Biochemist: How does a nanobody grip a patch of strands and loops where greasy side chains lie among polar groups that need partners once buried? Our target is a DUF3261 domain-containing protein from Shewanella.

Target: MRSIVCLLLLGIISGCQSSHRWQQTCVPLAATANYCLAPLPWQQHVTPLPADIAQQVRFEHNGKAQELLLQLQFAPENEIMVGLAPLGQSLFTLSFDGNTLNSEHSVLLASNFRGDYLMAVQQLVYWPAAMVQQAIPEANIRDFRCQQGYCRELTLNGKMLASIHYEQTPGWQSPVAVELPDANLRLTIKPM

Starting nanobody: QVQLQESGGGLVMTGGSLRLSCAVSGRTFGLLAMAWFRQAPGKEREFVSGMLWILKKTYSADSVKDRFTISRDKTKNTVYLQMNSLKPEDTAVYYCAASKPGDIDYIYNPSSYNYWGQGTQVTVSS

Backbone model:
């Protein structure tokens, strides 16, 4: 009954065939909404292949801040993200081929590390809005010019799921501030 | 998959300079770091200098940090070791090495490196 009724209701409500979502790693952005990792935009020919880049990321959680260096490498069929401590020790490696996320991390990293969350944040920030929308069909995504730059907001029923501020034109070269309220997570990204 | 070829070794007088080159070819996707190691006869292979591939952060052994500089030419996929103020104790076979990510990556440890060149001899005479 639930499956049959849900299919009928989804067909009526969404009409958009957005009932199909990316069928891979998903992370909760709210109790009732998961972000399921989208494919690589350059693999889908939506964007050009990005240049390899280094980033400084500062995580803020429960009044404590941590700093991470990221080494990002992009290929037509894959992305590798390596997280390093400021002194250069490798803490984790994420590899994503547009379908499957592989995550390996050092015992030096906290046991609650979520590489899937970090990949989801990257997509929320850098993927085209259409791809992000398909990754979380229940939410509303809005890109707009805001005070001192550009903003992206993701909401569901008036509740903020993600708030992203780009200091410059959105892209890999802009400093970015990200807020995920339900995850109690704030982070800043600075290109190096 | 990654191939490394050193060049630039040779004989030089104490106080002289050499520049070693390491040509990097093959699949460089996923590289984390490049380093130079050296091995003198009867000694273990030791770290000389290394750098992170994308971040370009560099590291050097204390014994060489004021004399040797690692650098990268991204247009040629080549890593260099500029060696100045050479001393007889710098005499060794110098190896270029490359690492891809693992659980723990200690840039100083030879076991962290997946790919190695054939080595180039540096001889510093009095």
């Amino acid at each position: 009954m639930r499956s049959i009724v849900c299919l009928l209701l989804l067909g009526i409500i969404s009409g958009c065939q957005s009932s199909h979502r990316w069928q891979q790693t998903c992370v909760p952005l709210a109790a009732t909404a998961n972000y399921c990792l989208a494919p690589l935009p350059w693999q889908q020919h939506v964007t050009p292949l990005p240049a390899d880049i280094a980033q400084q990321v500062r995580f803020e959680h429960n009044g404590k801040a941590q700093e991470l260096l990221l080494q990002l490498q992009f290929a037509p069929e894959n992305e590798i993200m390596v997280g390093l401590a400021p002194l250069g020790q490798s803490l984790f490696t994420l590899s994503f081929d547009g379908n499957t996320l592989n995550s390996e991390h050092s015992v030096l990293l906290a046991s609650n590390f979520r590489g899937d969350y970090l990949m989801a944040v990257q997509q929320l920030v850098y993927w085209p809005a259409a791809m992000v929308q398909q990754a979380i069909p229940e939410a509303n995504i809005r890109d707009f010019r805001c005070q001192q730059g550009y903003c992206r907001e993701l909401t569901l029923n008036g509740k903020m799921l993600a708030s992203i501020h780009y200091e410059q034109t959105p892209g890999w070269q802009s400093p970015v501030a990200v807020e995920l309220p339900d995850a109690n997570l704030r982070l800043t990204i600075k290109p190096m | 998959q990654v191939q490394l070829q050193e060049s630039g070794g040779g004989l030089v007088m104490t106080g002289g300079s050499l520049r070693l080159s390491c040509a990097v070819s093959g699949r460089t996707f996923g590289l984390l770091a490049m380093a130079w190691f050296r091995q003198a006869p009867g000694k273990e292979r030791e770290f000389v200098s290394g750098m992170l591939w994308i971040l370009k952060k560099t590291y050097s052994a204390d014994s060489v940090k004021d004399r040797f500089t690692i650098s990268r030419d991204k247009t040629k996929n080549t890593v260099y070791l500029q060696m100045n103020s050479l001393k007889p104790e710098d005499t060794a076979v110098y190896y270029c090495a490359a690492s891809k990510p693992g659980d723990i990556d200690y840039i100083y440890n030879p076991s962290s490196y997946n790919y190695w060149g054939q080595g180039t001899q540096v001889t510093v005479s009095s």

Structural biologist: Every structure and binding effect here is computed, not measured. Numbering runs sequentially along each chain, without an antibody scheme, and mutations are always in the binder.

Biochemist: What about glycine 30 to leucine and leucine 31 to isoleucine in CDR1, with proline 101 to isoleucine in CDR3?

Structural biologist: Gly30 and Leu31 make backbone hydrogen bonds to target Gln73, Leu31 also to Gln71, and Pro101 rests on target Val82 and Thr93. Predicted affinity falls sharply. No reliable pose emerges, and the blame cannot be divided.

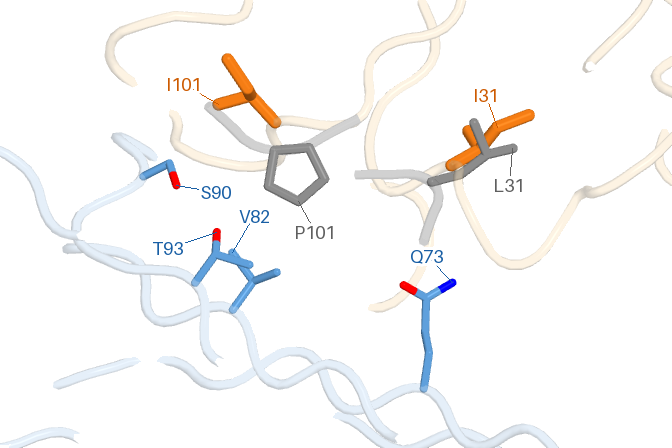
Proline 101 and leucine 31 to isoleucine, overlaid on the earlier pose near target Gln73, Val82 and Thr93, with old side chains gray, new ones orange and target residues blue. The close-ups each come from a single predicted structure, whose polar contacts are dashed; a bond that most other predictions lack is treated as absent in the text.

Biochemist: And tyrosine 106 to phenylalanine, in CDR3?

Structural biologist: Tyr106 grazes target Gln89. Predicted binding is essentially unchanged, so tyrosine stays. Phenylalanine settles against Gln89 without evident benefit.

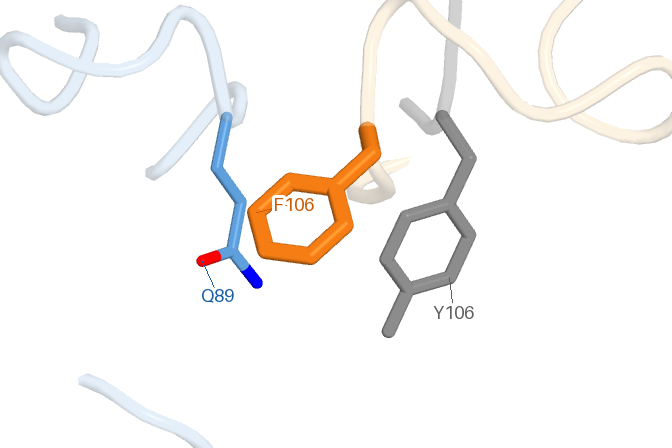
Tyrosine 106 to phenylalanine beside target Gln89.

Biochemist: Glycine 30 to aspartate, leucine 55 to aspartate and tyrosine 106 to asparagine?

Structural biologist: Gly30 bonds to target Gln73 and Tyr106 brushes Gln89. Leu55, in CDR2, touches target Ala54, Leu69 and Met192, with a backbone bond to Gln71. The modelled interface deteriorates severely, leaving no dependable pose. A charge among those greasy neighbours is one plausible cause.

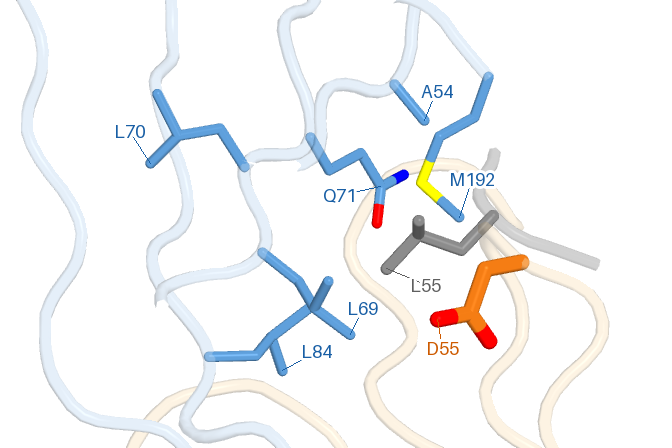
Leucine 55 to aspartate near target Ala54, Leu69 and Met192.

Biochemist: What does phenylalanine 29 to valine do alone?

Structural biologist: That CDR1 ring lies against target Gln73, Phe74, Ala75, Asn78, Glu79 and Ile80. The variant comes out behind in the prediction. Its placement is uncertain, but valine is probably too small to span this patch.

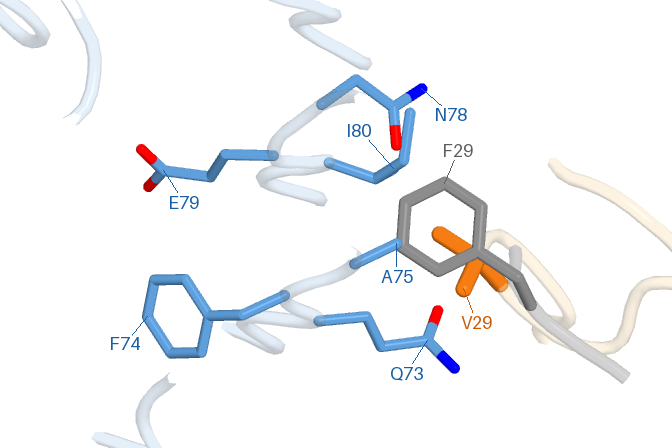
Phenylalanine 29 to valine near target Phe74, Ala75 and Ile80.

Biochemist: Leucine 31 to asparagine, with aspartate 105 to leucine?

Structural biologist: Leu31 has backbone bonds to target Gln71 and Gln73, while Asp105 in CDR3 touches target Ser90. The pair is predicted to impair binding greatly. Without a trustworthy pose, contacts cannot say why.

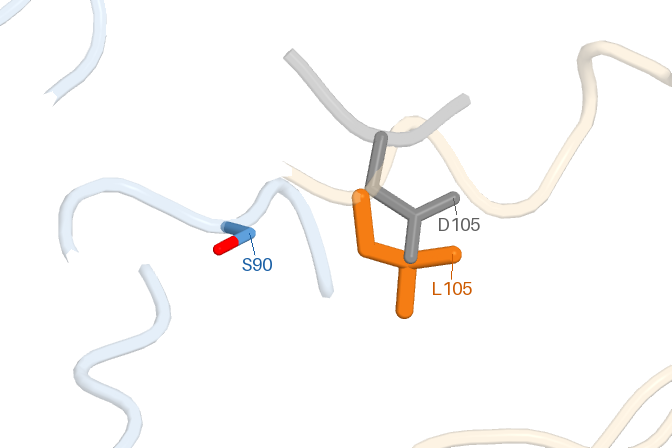
Aspartate 105 to leucine beside target Ser90.

Biochemist: How about leucine 52 to tyrosine, in CDR2?

Structural biologist: Leu52 leans on target Leu84. Predicted affinity rises, making this the best design so far. Tyrosine keeps that contact and reaches target Gly88, hydrogen bonding to its backbone, which probably explains the gain. Elsewhere, binder Leu32 meets target Val82, though binder Gly30 loses its bond.

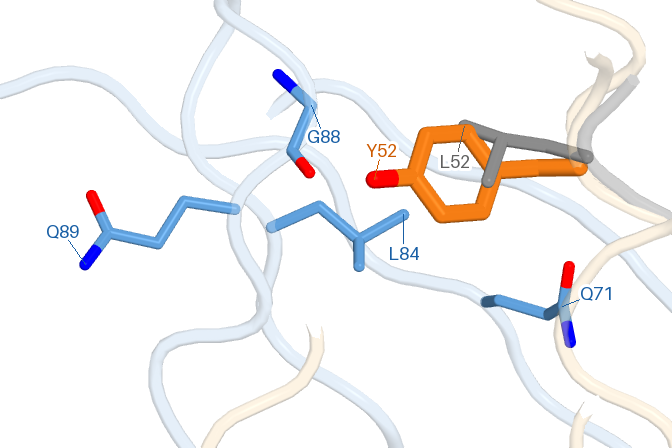
Leucine 52 to tyrosine near target Leu84 and Gly88.

Biochemist: From there, leucine 32 to glutamine, isoleucine 54 to histidine and aspartate 103 to glutamine?

Structural biologist: Leu32 touches target Val82. Ile54 sits against target Asp52, Ile53, Gln71 and Gln73, and Asp103 lies near the target's similarly charged Glu104. This variant comes out far behind in the prediction, with no reliable pose. Making two hydrophobic contacts polar may outweigh any relief of repulsion.

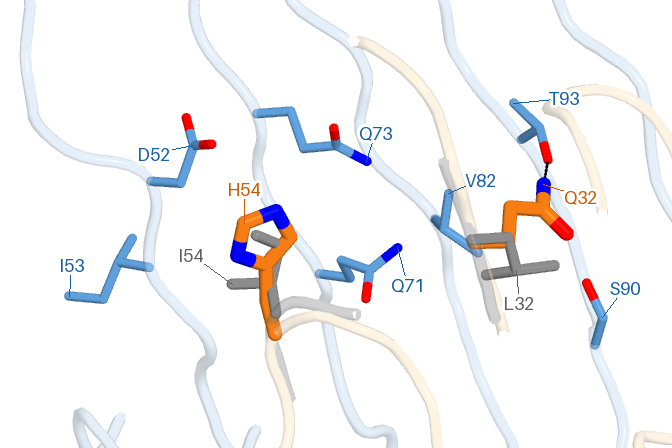
Isoleucine 54 to histidine and leucine 32 to glutamine near target Ile53, Gln71 and Val82.

Biochemist: Leucine 31 to valine, glycine 102 to arginine and tyrosine 108 to tryptophan?

Structural biologist: Leu31 bonds to target Gln71 and Gln73, Gly102 skims target Thr93 and Glu104, and Tyr108 bonds to the backbone of target Leu87. The prediction stays about level, and none is kept. Valine preserves both backbone bonds, while arginine and tryptophan hardly reach the target, suggesting peripheral positions.

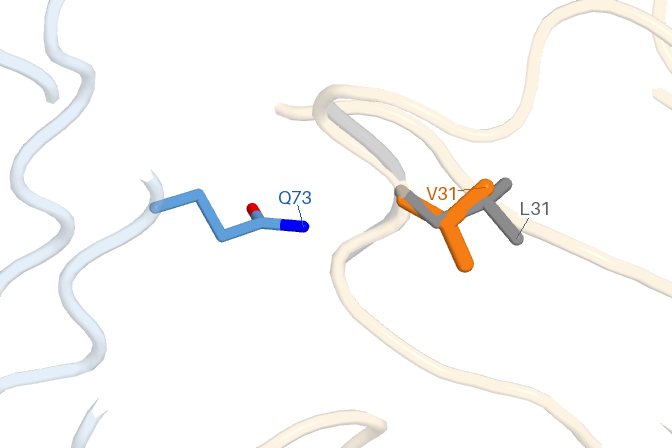
Leucine 31 to valine beside target Gln73.

Biochemist: What of isoleucine 54 to valine with leucine 55 to alanine?

Structural biologist: Ile54 contacts target Asp52, Ile53 and the two glutamines; Leu55 covers target Ala54, Leu69 and Met192. The modelled interface improves, and both mutations carry forward. Valine keeps its predecessor's contacts, alanine packs only against Leu69, and both retain backbone bonds to target Gln71. Binder Gly30 regains its bond, so perhaps smaller side chains let the backbone seat better.

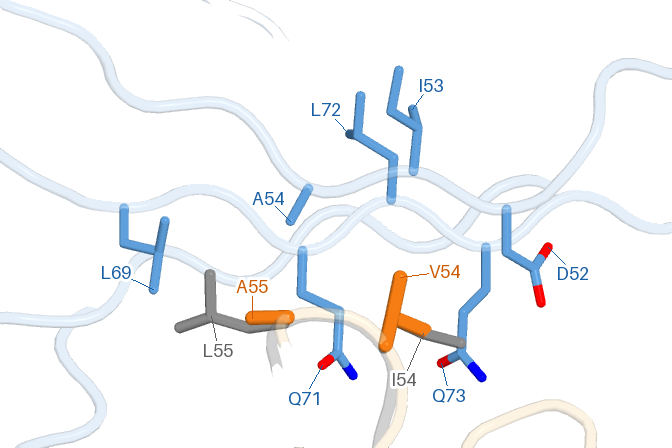
Isoleucine 54 to valine and leucine 55 to alanine near target Ile53, Leu69 and Gln71.

Biochemist: Then alanine 55 to arginine and tyrosine 59 to proline?

Structural biologist: Ala55 touches target Leu69 and bonds to Gln71. Tyr59, also in CDR2, lies along a target loop, bonding to the backbone at Pro86 and Gly88. Predicted affinity falls steeply. Arginine reaches target Ala54, but proline makes no stable contact, and backbone bonds vanish at binder positions 30, 54, 55 and 107. Either mutation could be unseating the nanobody.

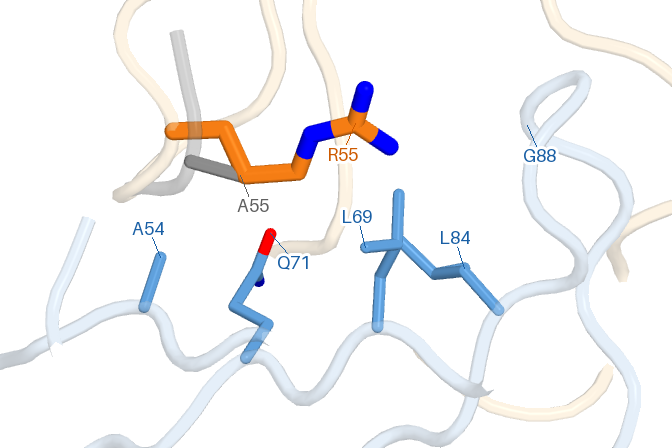
Alanine 55 to arginine near target Ala54, Leu69 and Gln71.

Biochemist: Glycine 30 to aspartate, now with isoleucine 107 to glycine?

Structural biologist: Gly30 bonds to target Gln73, and Ile107 in CDR3 pairs backbone to backbone with target Gly88. The modelled interface deteriorates badly, and no credible pose remains. Aspartate may crowd position 30, or glycine may loosen CDR3.

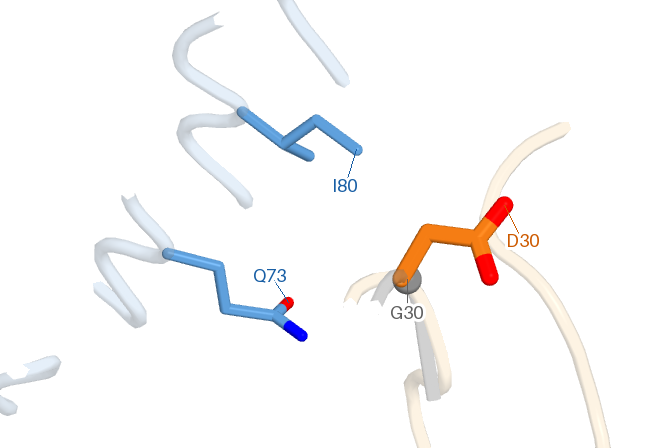
Glycine 30 to aspartate near target Gln73 and Ile80.

Biochemist: And just isoleucine 107 to valine?

Structural biologist: Ile107 has that backbone pairing with target Gly88. The mutation is predicted to impair binding. The bond survives, so the contacts leave this unexplained.

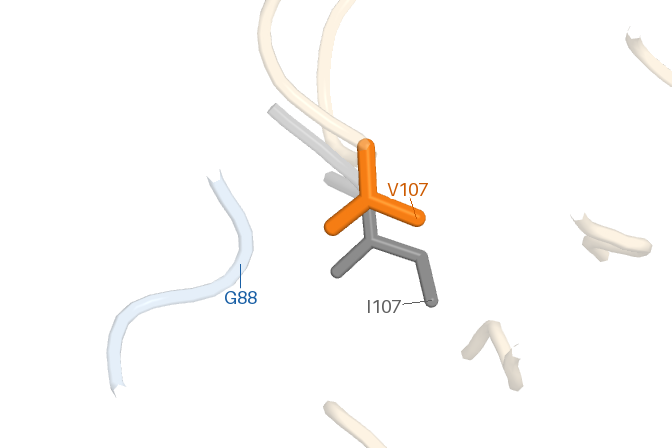
Isoleucine 107 to valine beside target Gly88.

Biochemist: Phenylalanine 29 to tyrosine with aspartate 105 to serine?

Structural biologist: Phe29 covers the patch around target Phe74 and Asn78, while Asp105 now only brushes target Gly88, Gln89 and Ser90. The pair comes out ahead in the prediction and joins the best design so far. Tyrosine keeps the packing and adds hydrogen bonding to Asn78; serine makes backbone bonds with Ser90. Either could supply the gain.

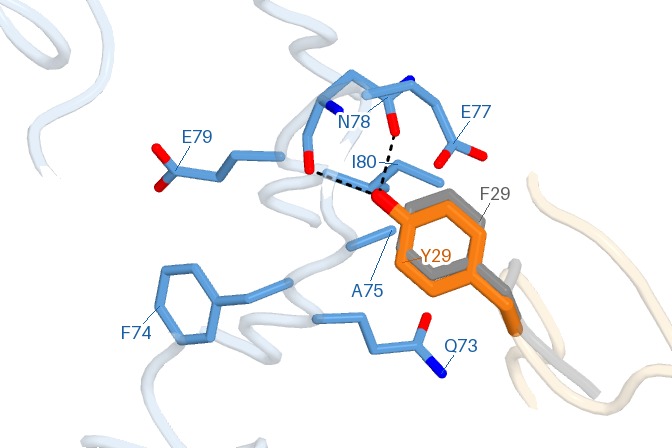
Phenylalanine 29 to tyrosine near target Phe74, Asn78 and Ile80.

Biochemist: What happens with leucine 32 to isoleucine and serine 105 to threonine?

Structural biologist: Leu32 touches target Val82, and Ser105 bonds to target Ser90. Predicted affinity holds roughly steady, so neither is adopted. Both contacts persist, as might be expected of similar side chains, and Ile32 adds a backbone bond to target Gln71 without apparent payoff.

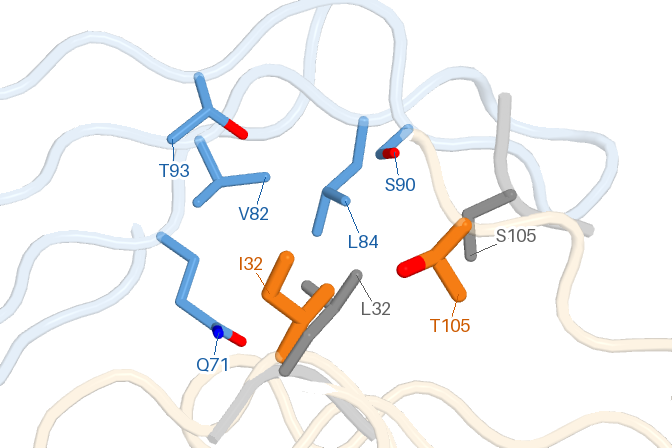
Leucine 32 to isoleucine and serine 105 to threonine near target Gln71, Val82 and Ser90.

Biochemist: Valine 54 to serine and lysine 57 to valine, both in CDR2?

Structural biologist: Val54 nestles against target Asp52, Ile53, Gln71 and Gln73, and Lys57 against target Leu69. Predicted affinity falls. Val57 still touches Leu69, but serine holds only Gln71, so lost packing at binder position 54 seems the likelier cause.

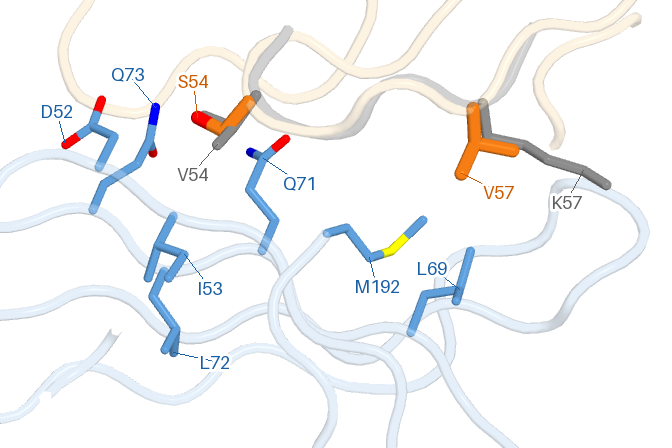
Valine 54 to serine and lysine 57 to valine near target Ile53, Leu69 and Gln71.

Biochemist: Leucine 31 to isoleucine, proline 101 to alanine and aspartate 103 to asparagine?

Structural biologist: Leu31 bonds to target Gln71 and Gln73, Pro101 rests on target Val82 and Thr93, and Asp103 sits near target Glu104. Together they are predicted to improve binding, and all are kept. Isoleucine retains the backbone bonds, alanine touches only lightly, and asparagine hydrogen bonds to target Gln17. Binder Gly102 gains a backbone bond to target Thr93, and binder Ile104 meets target Ser90 and His105. Removing charge repulsion may help, though no mutation is isolated.

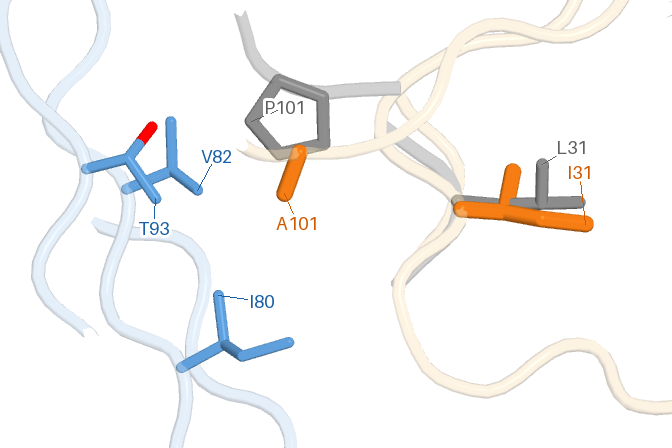
Leucine 31 to isoleucine and proline 101 to alanine near target Ile80, Val82 and Thr93.

Biochemist: And leucine 32 to tyrosine with tyrosine 52 to phenylalanine?

Structural biologist: Leu32 contacts target Val82; Tyr52 touches target Leu84 and bonds to the Gly88 backbone. The modelled interface deteriorates. Tyr32 reaches further, to target Leu84 and Ser90, but Phe52 lacks the Gly88 bond, and binder Arg27 loses its salt bridge with target Glu77. The missing hydroxyl or the added bulk could be responsible.

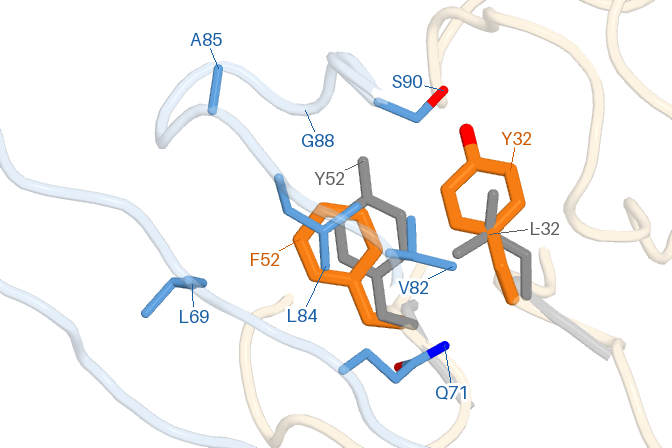
Tyrosine 52 to phenylalanine and leucine 32 to tyrosine near target Val82, Leu84 and Gly88.

Biochemist: Which design is best overall?

Structural biologist: The one carrying Tyr29, Ile31, Tyr52, Val54, Ala55, Ala101, Asn103 and Ser105. It comes out far ahead of the start in the prediction, with a confidently modelled interface.

Its sequence: QVQLQESGGGLVMTGGSLRLSCAVSGRTYGILAMAWFRQAPGKEREFVSGMYWVAKKTYSADSVKDRFTISRDKTKNTVYLQMNSLKPEDTAVYYCAASKAGNISYIYNPSSYNYWGQGTQVTVSS

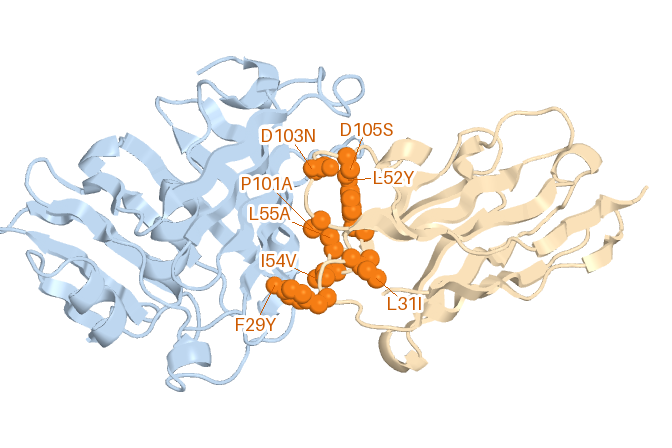
The whole final complex, with the target pale blue, the binder pale orange and side chains that differ from the start as orange spheres.

Biochemist: So what does this target want from a binder?

Structural biologist: The predictions favor backbone hydrogen bonds supported by well-fitted side chains. Binder positions 30, 31, 54 and 55 engage the target strand bearing Gln71 and Gln73, while binder 105 and 107 pair with the target loop at Ser90 and Gly88.

Around those bonds, they favor an aromatic ring at binder position 29 and tyrosines at 52 and 59, which both pack and hydrogen bond. Only Tyr52 shows its gain in isolation. Modest aliphatic residues suit 31, 32 and 54, and isoleucine suits 107. In combination, small residues do well at 55, 101 and 105, as does a neutral amide at 103, near target Glu104.

They disfavor shrinking 29 or 107. Replacing Gly30, putting charge at 55, making 54 polar or placing proline at 59 also looks unwise, although those warnings all come from variants with several mutations.